User: The target is a DUF1353 domain-containing protein from Entomomonas: MPFLNDLILKVIPNGTWQLAEPLTYDHPKYGLINVPSGFTTDLASIPRIAWRIVNPSTPGTRRPAVIHDYIYNHLTHRFGRKQADKIFYDALRECGTNYLLANSMYFAVRIGGKGSWQD

The starting antibody Fv, numbered sequentially along each chain, is: VH: QVQLQESGPGLVKPSETLSLTCTVSGYAIKRGDYFGWIRQPPGKGLEWIGSITGRGNAEYNPSLKTRVTISVDTSKNQFSLKLSSVTAADTAVYYCARWIYEDDDSESEPDEIREIWGQGTMVTVSS VL: QSALTQPPSASGSPGQSVTISCTGTSSGIGRFSYVSWYQQHPGKAPKLMIYEDSDRSSGVPDRFSGSKSGNTASLTVSGLQAEDEADYYCSSYDHNNLWVFGGGTKLTVL

Computed backbone of the complex, before any changes:
Amino acid sequence: MPFLNDLILKVIPNGTWQLAEPLTYDHPKYGLINVPSGFTTDLASIPRIAWRIVNPSTPGTRRPAVIHDYIYNHLTHRFGRKQADKIFYDALRECGTNYLLANSMYFAVRIGGKGSWQD
Amino acid sequence: QVQLQESGPGLVKPSETLSLTCTVSGYAIKRGDYFGWIRQPPGKGLEWIGSITGRGNAEYNPSLKTRVTISVDTSKNQFSLKLSSVTAADTAVYYCARWIYEDDDSESEPDEIREIWGQGTMVTVSS
Amino acid sequence: QSALTQPPSASGSPGQSVTISCTGTSSGIGRFSYVSWYQQHPGKAPKLMIYEDSDRSSGVPDRFSGSKSGNTASLTVSGLQAEDEADYYCSSYDHNNLWVFGGGTKLTVL
């Protein structure tokens, strides 16, 4: 499940991050998911309850977190929350997160992500 | 029960701005909601104009992007369309609509999409 | 000039099956996203029938089925009934998340 490019981020003065270039994920079931340049994030797509298991600096978690955050904020018409959280899991596995950790992070967003999803 | 209703002038002069409002009833607009404007010229197909989330994140059809603005006003439970510099080609039925996947908390069932359309309002561009 | 191409018309007799195609025509996409199908009766707003290629919207009878193979999606209406006479539109999202409709197919029940 390939990411087509690396994450290129620009530091904004208030401590948030902005995509300097688009990030594209090609999911075999759900198709292309493009996060445009200029999207801002604090990488908080990983719910804070998952931070007991992994911190946001863990290698291979940033691109999945950006995709997940973008879906939650911009693509609620294209994906349900369950689909968004599954895409997060699949992206984590693609980026080298082991099965047990990826499942733990999936479970964390299933429990803790509902408040961020504005149904 | 949730309902959407388009309102605005049915006749607009060329070069002026078409302005429509979609009023949402039976439901308070949430930040994660997704609303859109779609139009249909008489006897023709559907064309997506643009969309907006309840947070105010808008996207527009590139063919219209320089002329279109969509906004949401949660205090009035409304979202709106402005299309500037209209010509006869902008004569159409204009629909507002809402799309969202329903989150049912079941792990074994996919989320179901719910959509609601207004009944449409005809806008004629004529001198 | 739609990126999704549908035949302009289709017809069938009551009780027969009809298939309406929807083919991506944009270069450079590789693969289009999930396809949805809408039914529109004269003077009415469109109604979502199929989403995510093959999932029926709530209340849609199972004689409506959707599928996708390669760059072509299909809506099949089996057991045609008079009320199925309508315009049918496919829709999808391109890689920039832009919503696209096909040109529409007028289905006539003979």

Expert: All structures and binding outcomes here come from computation, not experiment.

User: What does heavy-chain Tyr101→Leu + Asp103→Glu + Asp105→Tyr do?

Expert: Tyr101 lies against target Arg78, Phe79 and Gly80, while Asp103 and Asp105 pair with target Arg81 and Lys114. Predicted binding is greatly reduced. No reliable pose emerges, so the responsible mutation is unclear.

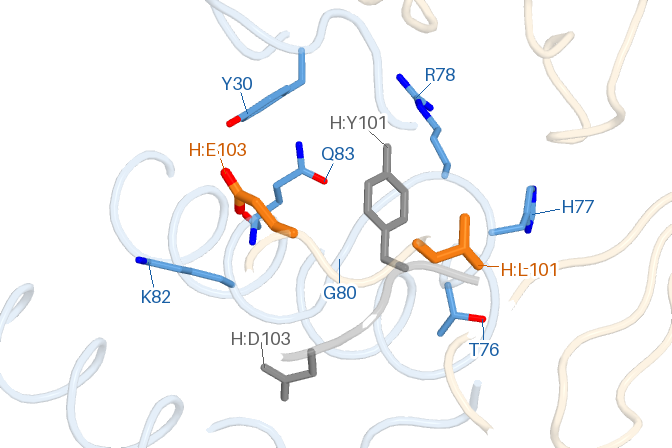
Heavy-chain Tyr101→Leu + Asp103→Glu near target Arg78 and Lys82, with old side chains gray, new ones orange and target residues blue. The close-ups each come from a single predicted structure, whose polar contacts are dashed; a bond that most other predictions lack is treated as absent in the text.

User: And heavy-chain Glu107→Asp + Asp111→Ser with light-chain Asn96→Gln?

Expert: Glu107 and Asp111 form salt bridges with target Arg110 and Lys82; Asn96 grazes target Asn34. Computed binding goes down sharply. The complex is uncertain, but weakened charge pairing is a plausible cause.

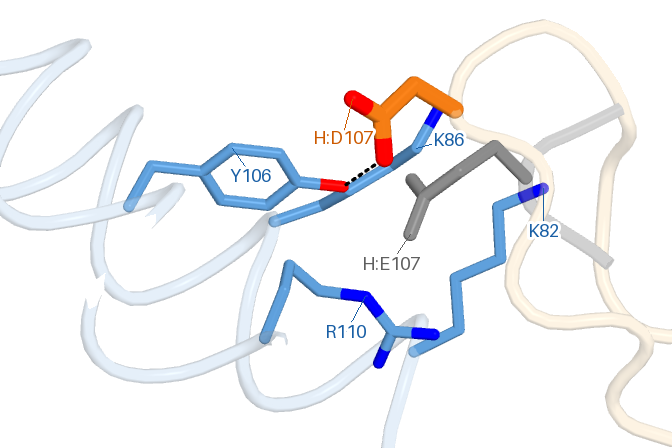
Heavy-chain Glu107→Asp near target Tyr106 and Arg110.

User: What about heavy-chain Gly32→Asn?

Expert: The glycine's backbone hydrogen-bonds to target Thr76 and Gln118. Predicted binding is improved, making this the working design. Asparagine keeps the Thr76 bond and rests against target Trp117 and Gln118, probably filling space that glycine leaves empty.

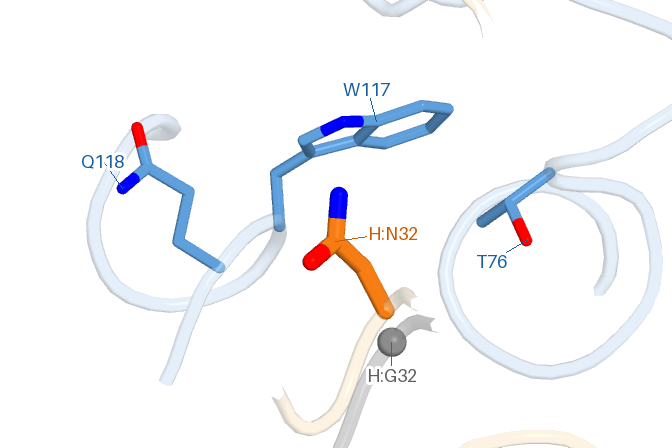
Heavy-chain Gly32→Asn near target Thr76, Trp117 and Gln118.

User: How does light-chain Tyr93→Gly fare?

Expert: Tyr93 sits against target His77 and Arg78. Its removal is computed to be unfavorable. Glycine makes no lasting contact, and light-chain Asn97 loses hydrogen bonds to target Asn34 and Arg78, suggesting that the ring also steadies its loop.

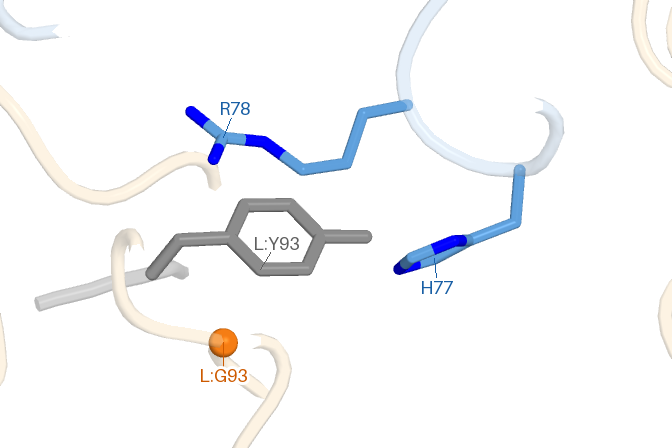
Light-chain Tyr93→Gly near target His77 and Arg78.

User: And heavy-chain Thr53→Phe + Arg55→Asn with light-chain Tyr93→Asp?

Expert: Thr53 brushes target Asn73 and His74, Arg55 hydrogen-bonds to target Tyr72, Asn73 and Ser116, and Tyr93 covers target His77 and Arg78. Predicted affinity is much lower. There is no dependable pose, though losing the arginine's reach and the tyrosine's ring could both matter.

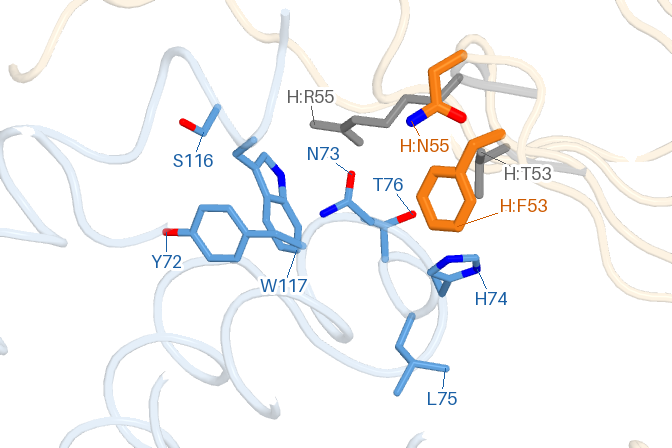
Heavy-chain Thr53→Phe + Arg55→Asn, overlaid on the earlier pose, near target Asn73 and His74.

User: What happens with heavy-chain Tyr101→Ser + Ser106→Ala + Glu107→Lys?

Expert: Tyr101 contacts target His77 through Gly80 and Gln83, Ser106's backbone bonds to target Lys82, and Glu107 engages target Tyr106 and Arg110. This trial is predicted to impair binding severely. Placement is uncertain; lost aromatic packing and repulsion between lysine and target Arg110 are possible reasons.

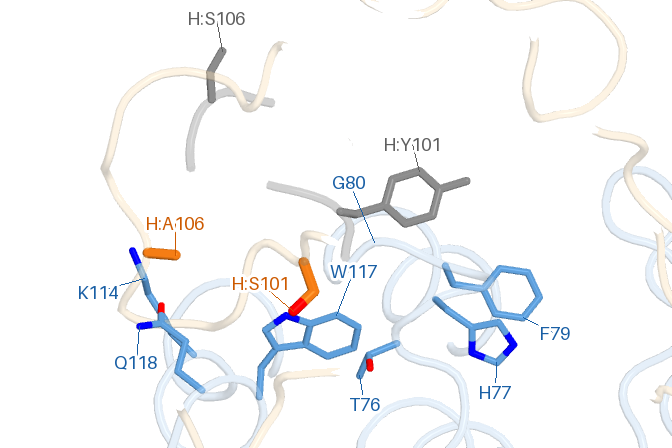
Heavy-chain Tyr101→Ser + Ser106→Ala, overlaid on the earlier pose, near target His77 and Phe79.

User: And heavy-chain Asp103→Glu + Asp104→Ser + Ser106→Asp?

Expert: Asp103 pairs with target Arg81, Asp104 skims target Lys82 and Arg110, and Ser106's backbone bonds to that lysine. Computed binding goes up, and all three mutations carry forward. Glu103 bridges both arginines, while the Ser104 and Asp106 backbones bond to the lysine. Glutamate's extra reach may explain the gain, although heavy-chain Glu107 loses its bond to target Tyr106.

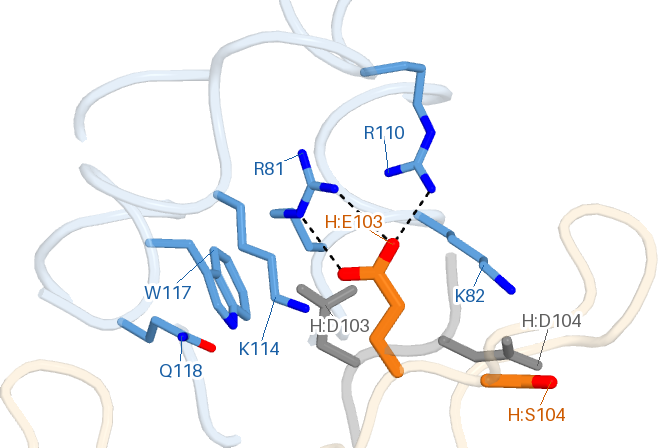
Heavy-chain Asp103→Glu + Asp104→Ser near target Arg81, Lys82 and Arg110.

User: What about heavy-chain Asp33→Thr + Glu103→Asp with light-chain Arg31→Leu?

Expert: Asp33 grazes target Thr76, Glu103 bridges target Arg81 and Arg110, and Arg31 pairs with target Asp26. Predicted binding is reduced. Thr33 makes no stable contact, Asp103 reaches only Arg81, and Leu31 leans on target Leu32. The two lost salt bridges probably outweigh that new packing.

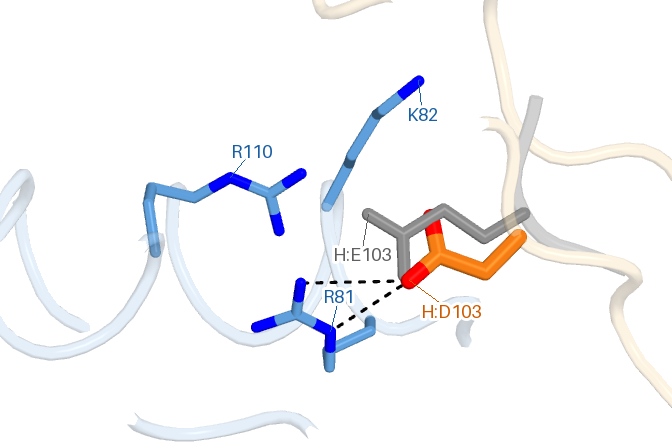
Heavy-chain Glu103→Asp near target Arg81, Lys82 and Arg110.

User: And heavy-chain Lys30→Tyr + Tyr34→Leu + Asp106→Tyr?

Expert: Lys30 brushes target Gln118, Tyr34 meets target His77, and Asp106's backbone bonds to target Lys82. The combination is computed to be strongly unfavorable. Without a trustworthy pose, contacts cannot explain why.

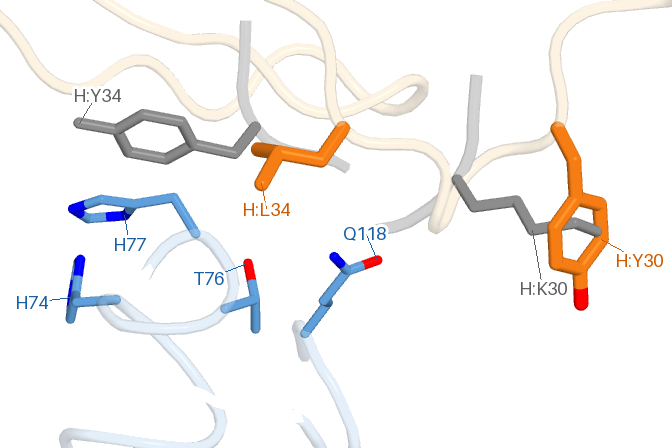
Heavy-chain Lys30→Tyr + Tyr34→Leu near target His77 and Gln118.

User: How about heavy-chain Arg31→Lys with light-chain Ser33→Asn + Asn97→Asp?

Expert: Arg31 holds target Gln118 and Asp119, Ser33 skims target Tyr30, and Asn97 hydrogen-bonds to target Asn34 and Arg78. Predicted affinity is far lower. No pose is reliable, but even these conservative mutations alter hydrogen-bond donors, which may matter.

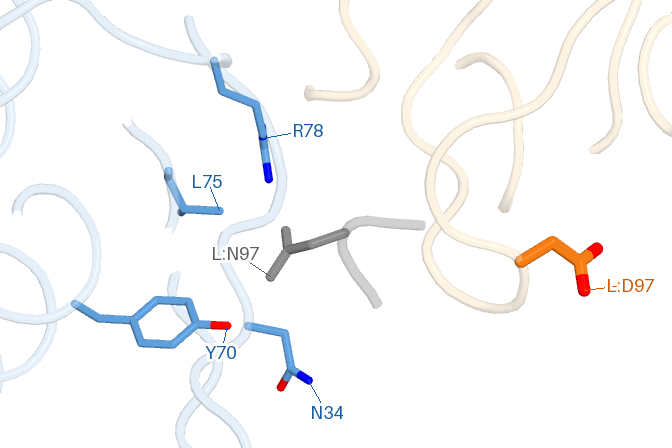
Light-chain Asn97→Asp, overlaid on the earlier pose, near target Asn34 and Arg78.

User: What does heavy-chain Ala28→Pro do?

Expert: Ala28 has no persistent target contact. Predicted binding is essentially unchanged, and the working design keeps alanine. Proline makes none either, which likely explains the indifference.

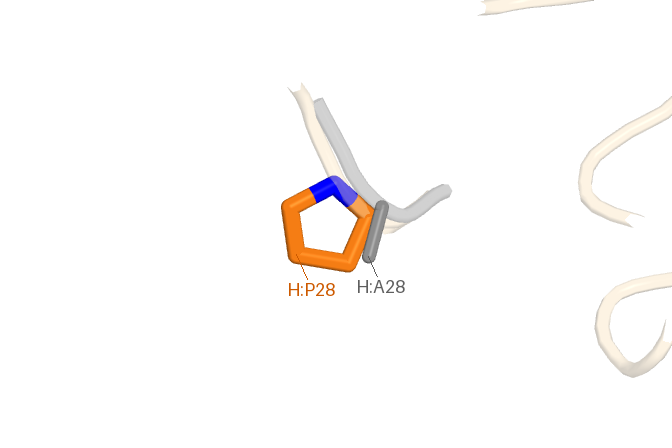
Heavy-chain Ala28→Pro, with no target residue close enough to draw.

User: And heavy-chain Trp99→Arg with light-chain Ser33→Asn + Tyr34→Phe?

Expert: Trp99 grazes target His77; Ser33 brushes target Tyr30, where Tyr34 rests. Predicted affinity is higher, so this becomes the working design. Arg99 lies against His77 and hydrogen-bonds to its backbone, a plausible source of the gain. Phe34 retains the ring contact, while Asn33 has no steady partner. Elsewhere, light-chain His95 gains packing with target Leu32, and light-chain Asn97 loses two hydrogen bonds.

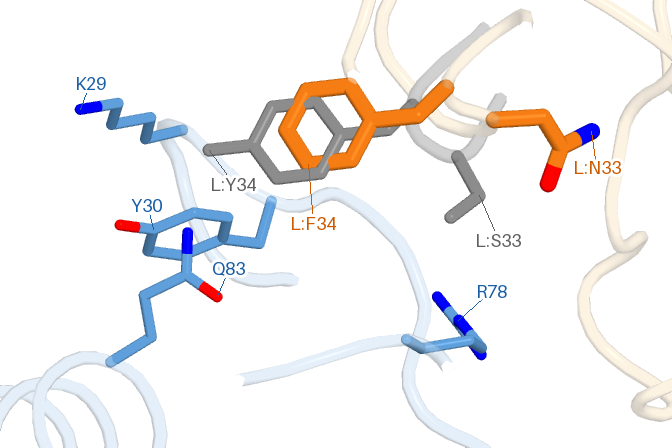
Light-chain Ser33→Asn + Tyr34→Phe near target Lys29 and Tyr30.

User: What about heavy-chain Tyr101→Gly + Asp111→Glu with light-chain Tyr93→Phe?

Expert: Tyr101 spans target His77 through Gly80, Asp111 engages target Gly80 through Lys82, and Tyr93 covers target His77 and Arg78. Computed binding goes down steeply. Glu111 and Phe93 retain those partners, but Gly101 hardly reaches the target, making its missing ring the likeliest cause. Heavy-chain Ser104 and Asp106 also release target Lys82, which heavy-chain Glu107 picks up.

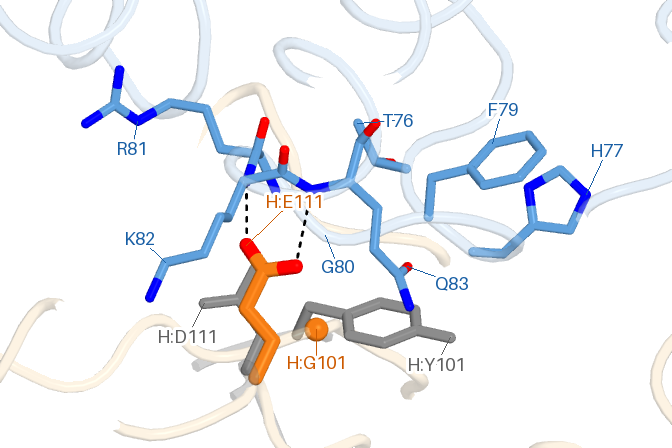
Heavy-chain Tyr101→Gly + Asp111→Glu near target Phe79, Gly80 and Lys82.

User: And heavy-chain Asn57→Asp with light-chain Phe32→Leu + Asp55→Lys?

Expert: Asn57 contacts target Asn73 and His74, Phe32 touches target Gly31, and Asp55 has no steady partner. This trial is predicted to improve binding, and its mutations join the working design. Asp57 keeps only His74, the new leucine loses contact, and Lys55 grazes target Gln83, none of which explains the gain. Nearby rearrangement may contribute: heavy-chain Asn32, Arg55 and Tyr101 gain hydrogen bonds to the target backbone, though other contacts disappear.

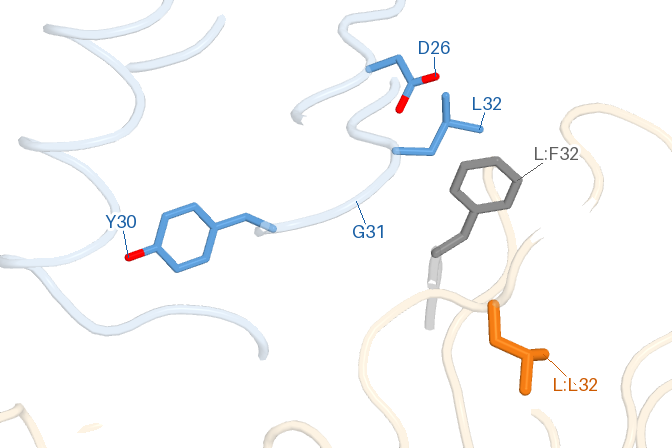
Light-chain Phe32→Leu near target Tyr30, Gly31 and Leu32.

User: How does heavy-chain Arg99→Asn + Tyr101→Pro with light-chain Phe34→Tyr fare?

Expert: Arg99 bonds to target His77, Tyr101 engages target Thr76 through Gly80, and Phe34 meets target Tyr30. Predicted binding is greatly reduced. Asn99 touches His77 without the hydrogen bond, Pro101 touches only Thr76 and Phe79, and Tyr34 keeps Tyr30. Proline lacks both an aromatic ring and a backbone NH, which probably contributes.

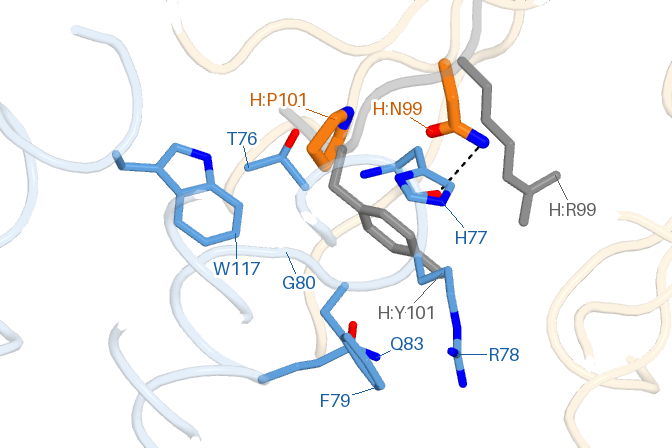
Heavy-chain Arg99→Asn + Tyr101→Pro near target Thr76, His77 and Phe79.

User: Which design is best overall, and what does this target want?

Expert: The best carries heavy-chain Gly32→Asn + Asn57→Asp + Trp99→Arg + Asp103→Glu + Asp104→Ser + Ser106→Asp and light-chain Phe32→Leu + Ser33→Asn + Tyr34→Phe + Asp55→Lys. Its predicted affinity is far higher than the starting design's, and its sequence is: VH: QVQLQESGPGLVKPSETLSLTCTVSGYAIKRNDYFGWIRQPPGKGLEWIGSITGRGDAEYNPSLKTRVTISVDTSKNQFSLKLSSVTAADTAVYYCARRIYEESDDESEPDEIREIWGQGTMVTVSS VL: QSALTQPPSASGSPGQSVTISCTGTSSGIGRLNFVSWYQQHPGKAPKLMIYEDSKRSSGVPDRFSGSKSGNTASLTVSGLQAEDEADYYCSSYDHNNLWVFGGGTKLTVL

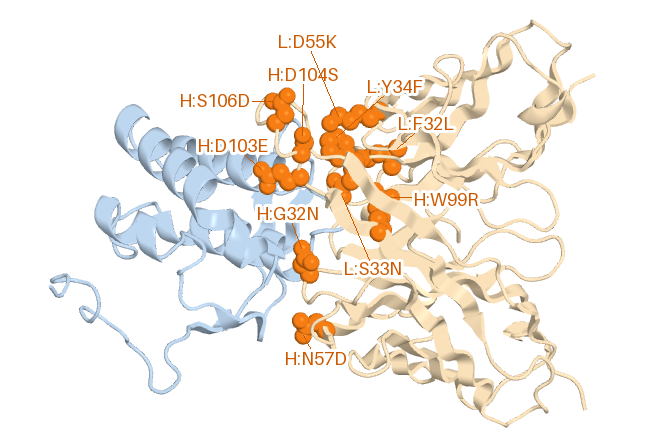
The final complex, with the target pale blue, the binder pale orange and side chains that differ from the start as orange spheres.

The predictions favor aromatic packing around the target's Thr76–Gly80 loop, supplied by heavy-chain Tyr34 and Tyr101 and light-chain Tyr93. They also favor hydrogen-bond donors that reach the target backbone, as heavy-chain Asn32, Arg55 and Arg99 do.

The target's basic patch of Arg81, Lys82 and Arg110 appears to suit acids with sufficient reach, here heavy-chain Glu103 and Glu107 alongside Asp111, with backbone hydrogen bonds holding the lysine. Across the site, light-chain Arg31 pairs with target Asp26, and a ring at light-chain position 34 meets target Tyr30.

The predictions disfavor stripping the central rings, shortening those glutamates or placing positive charge against the basic patch. Only the benefits of heavy-chain Asn32 and light-chain Tyr93 are isolated by single mutations; the rest is inferred from contacts and combined changes.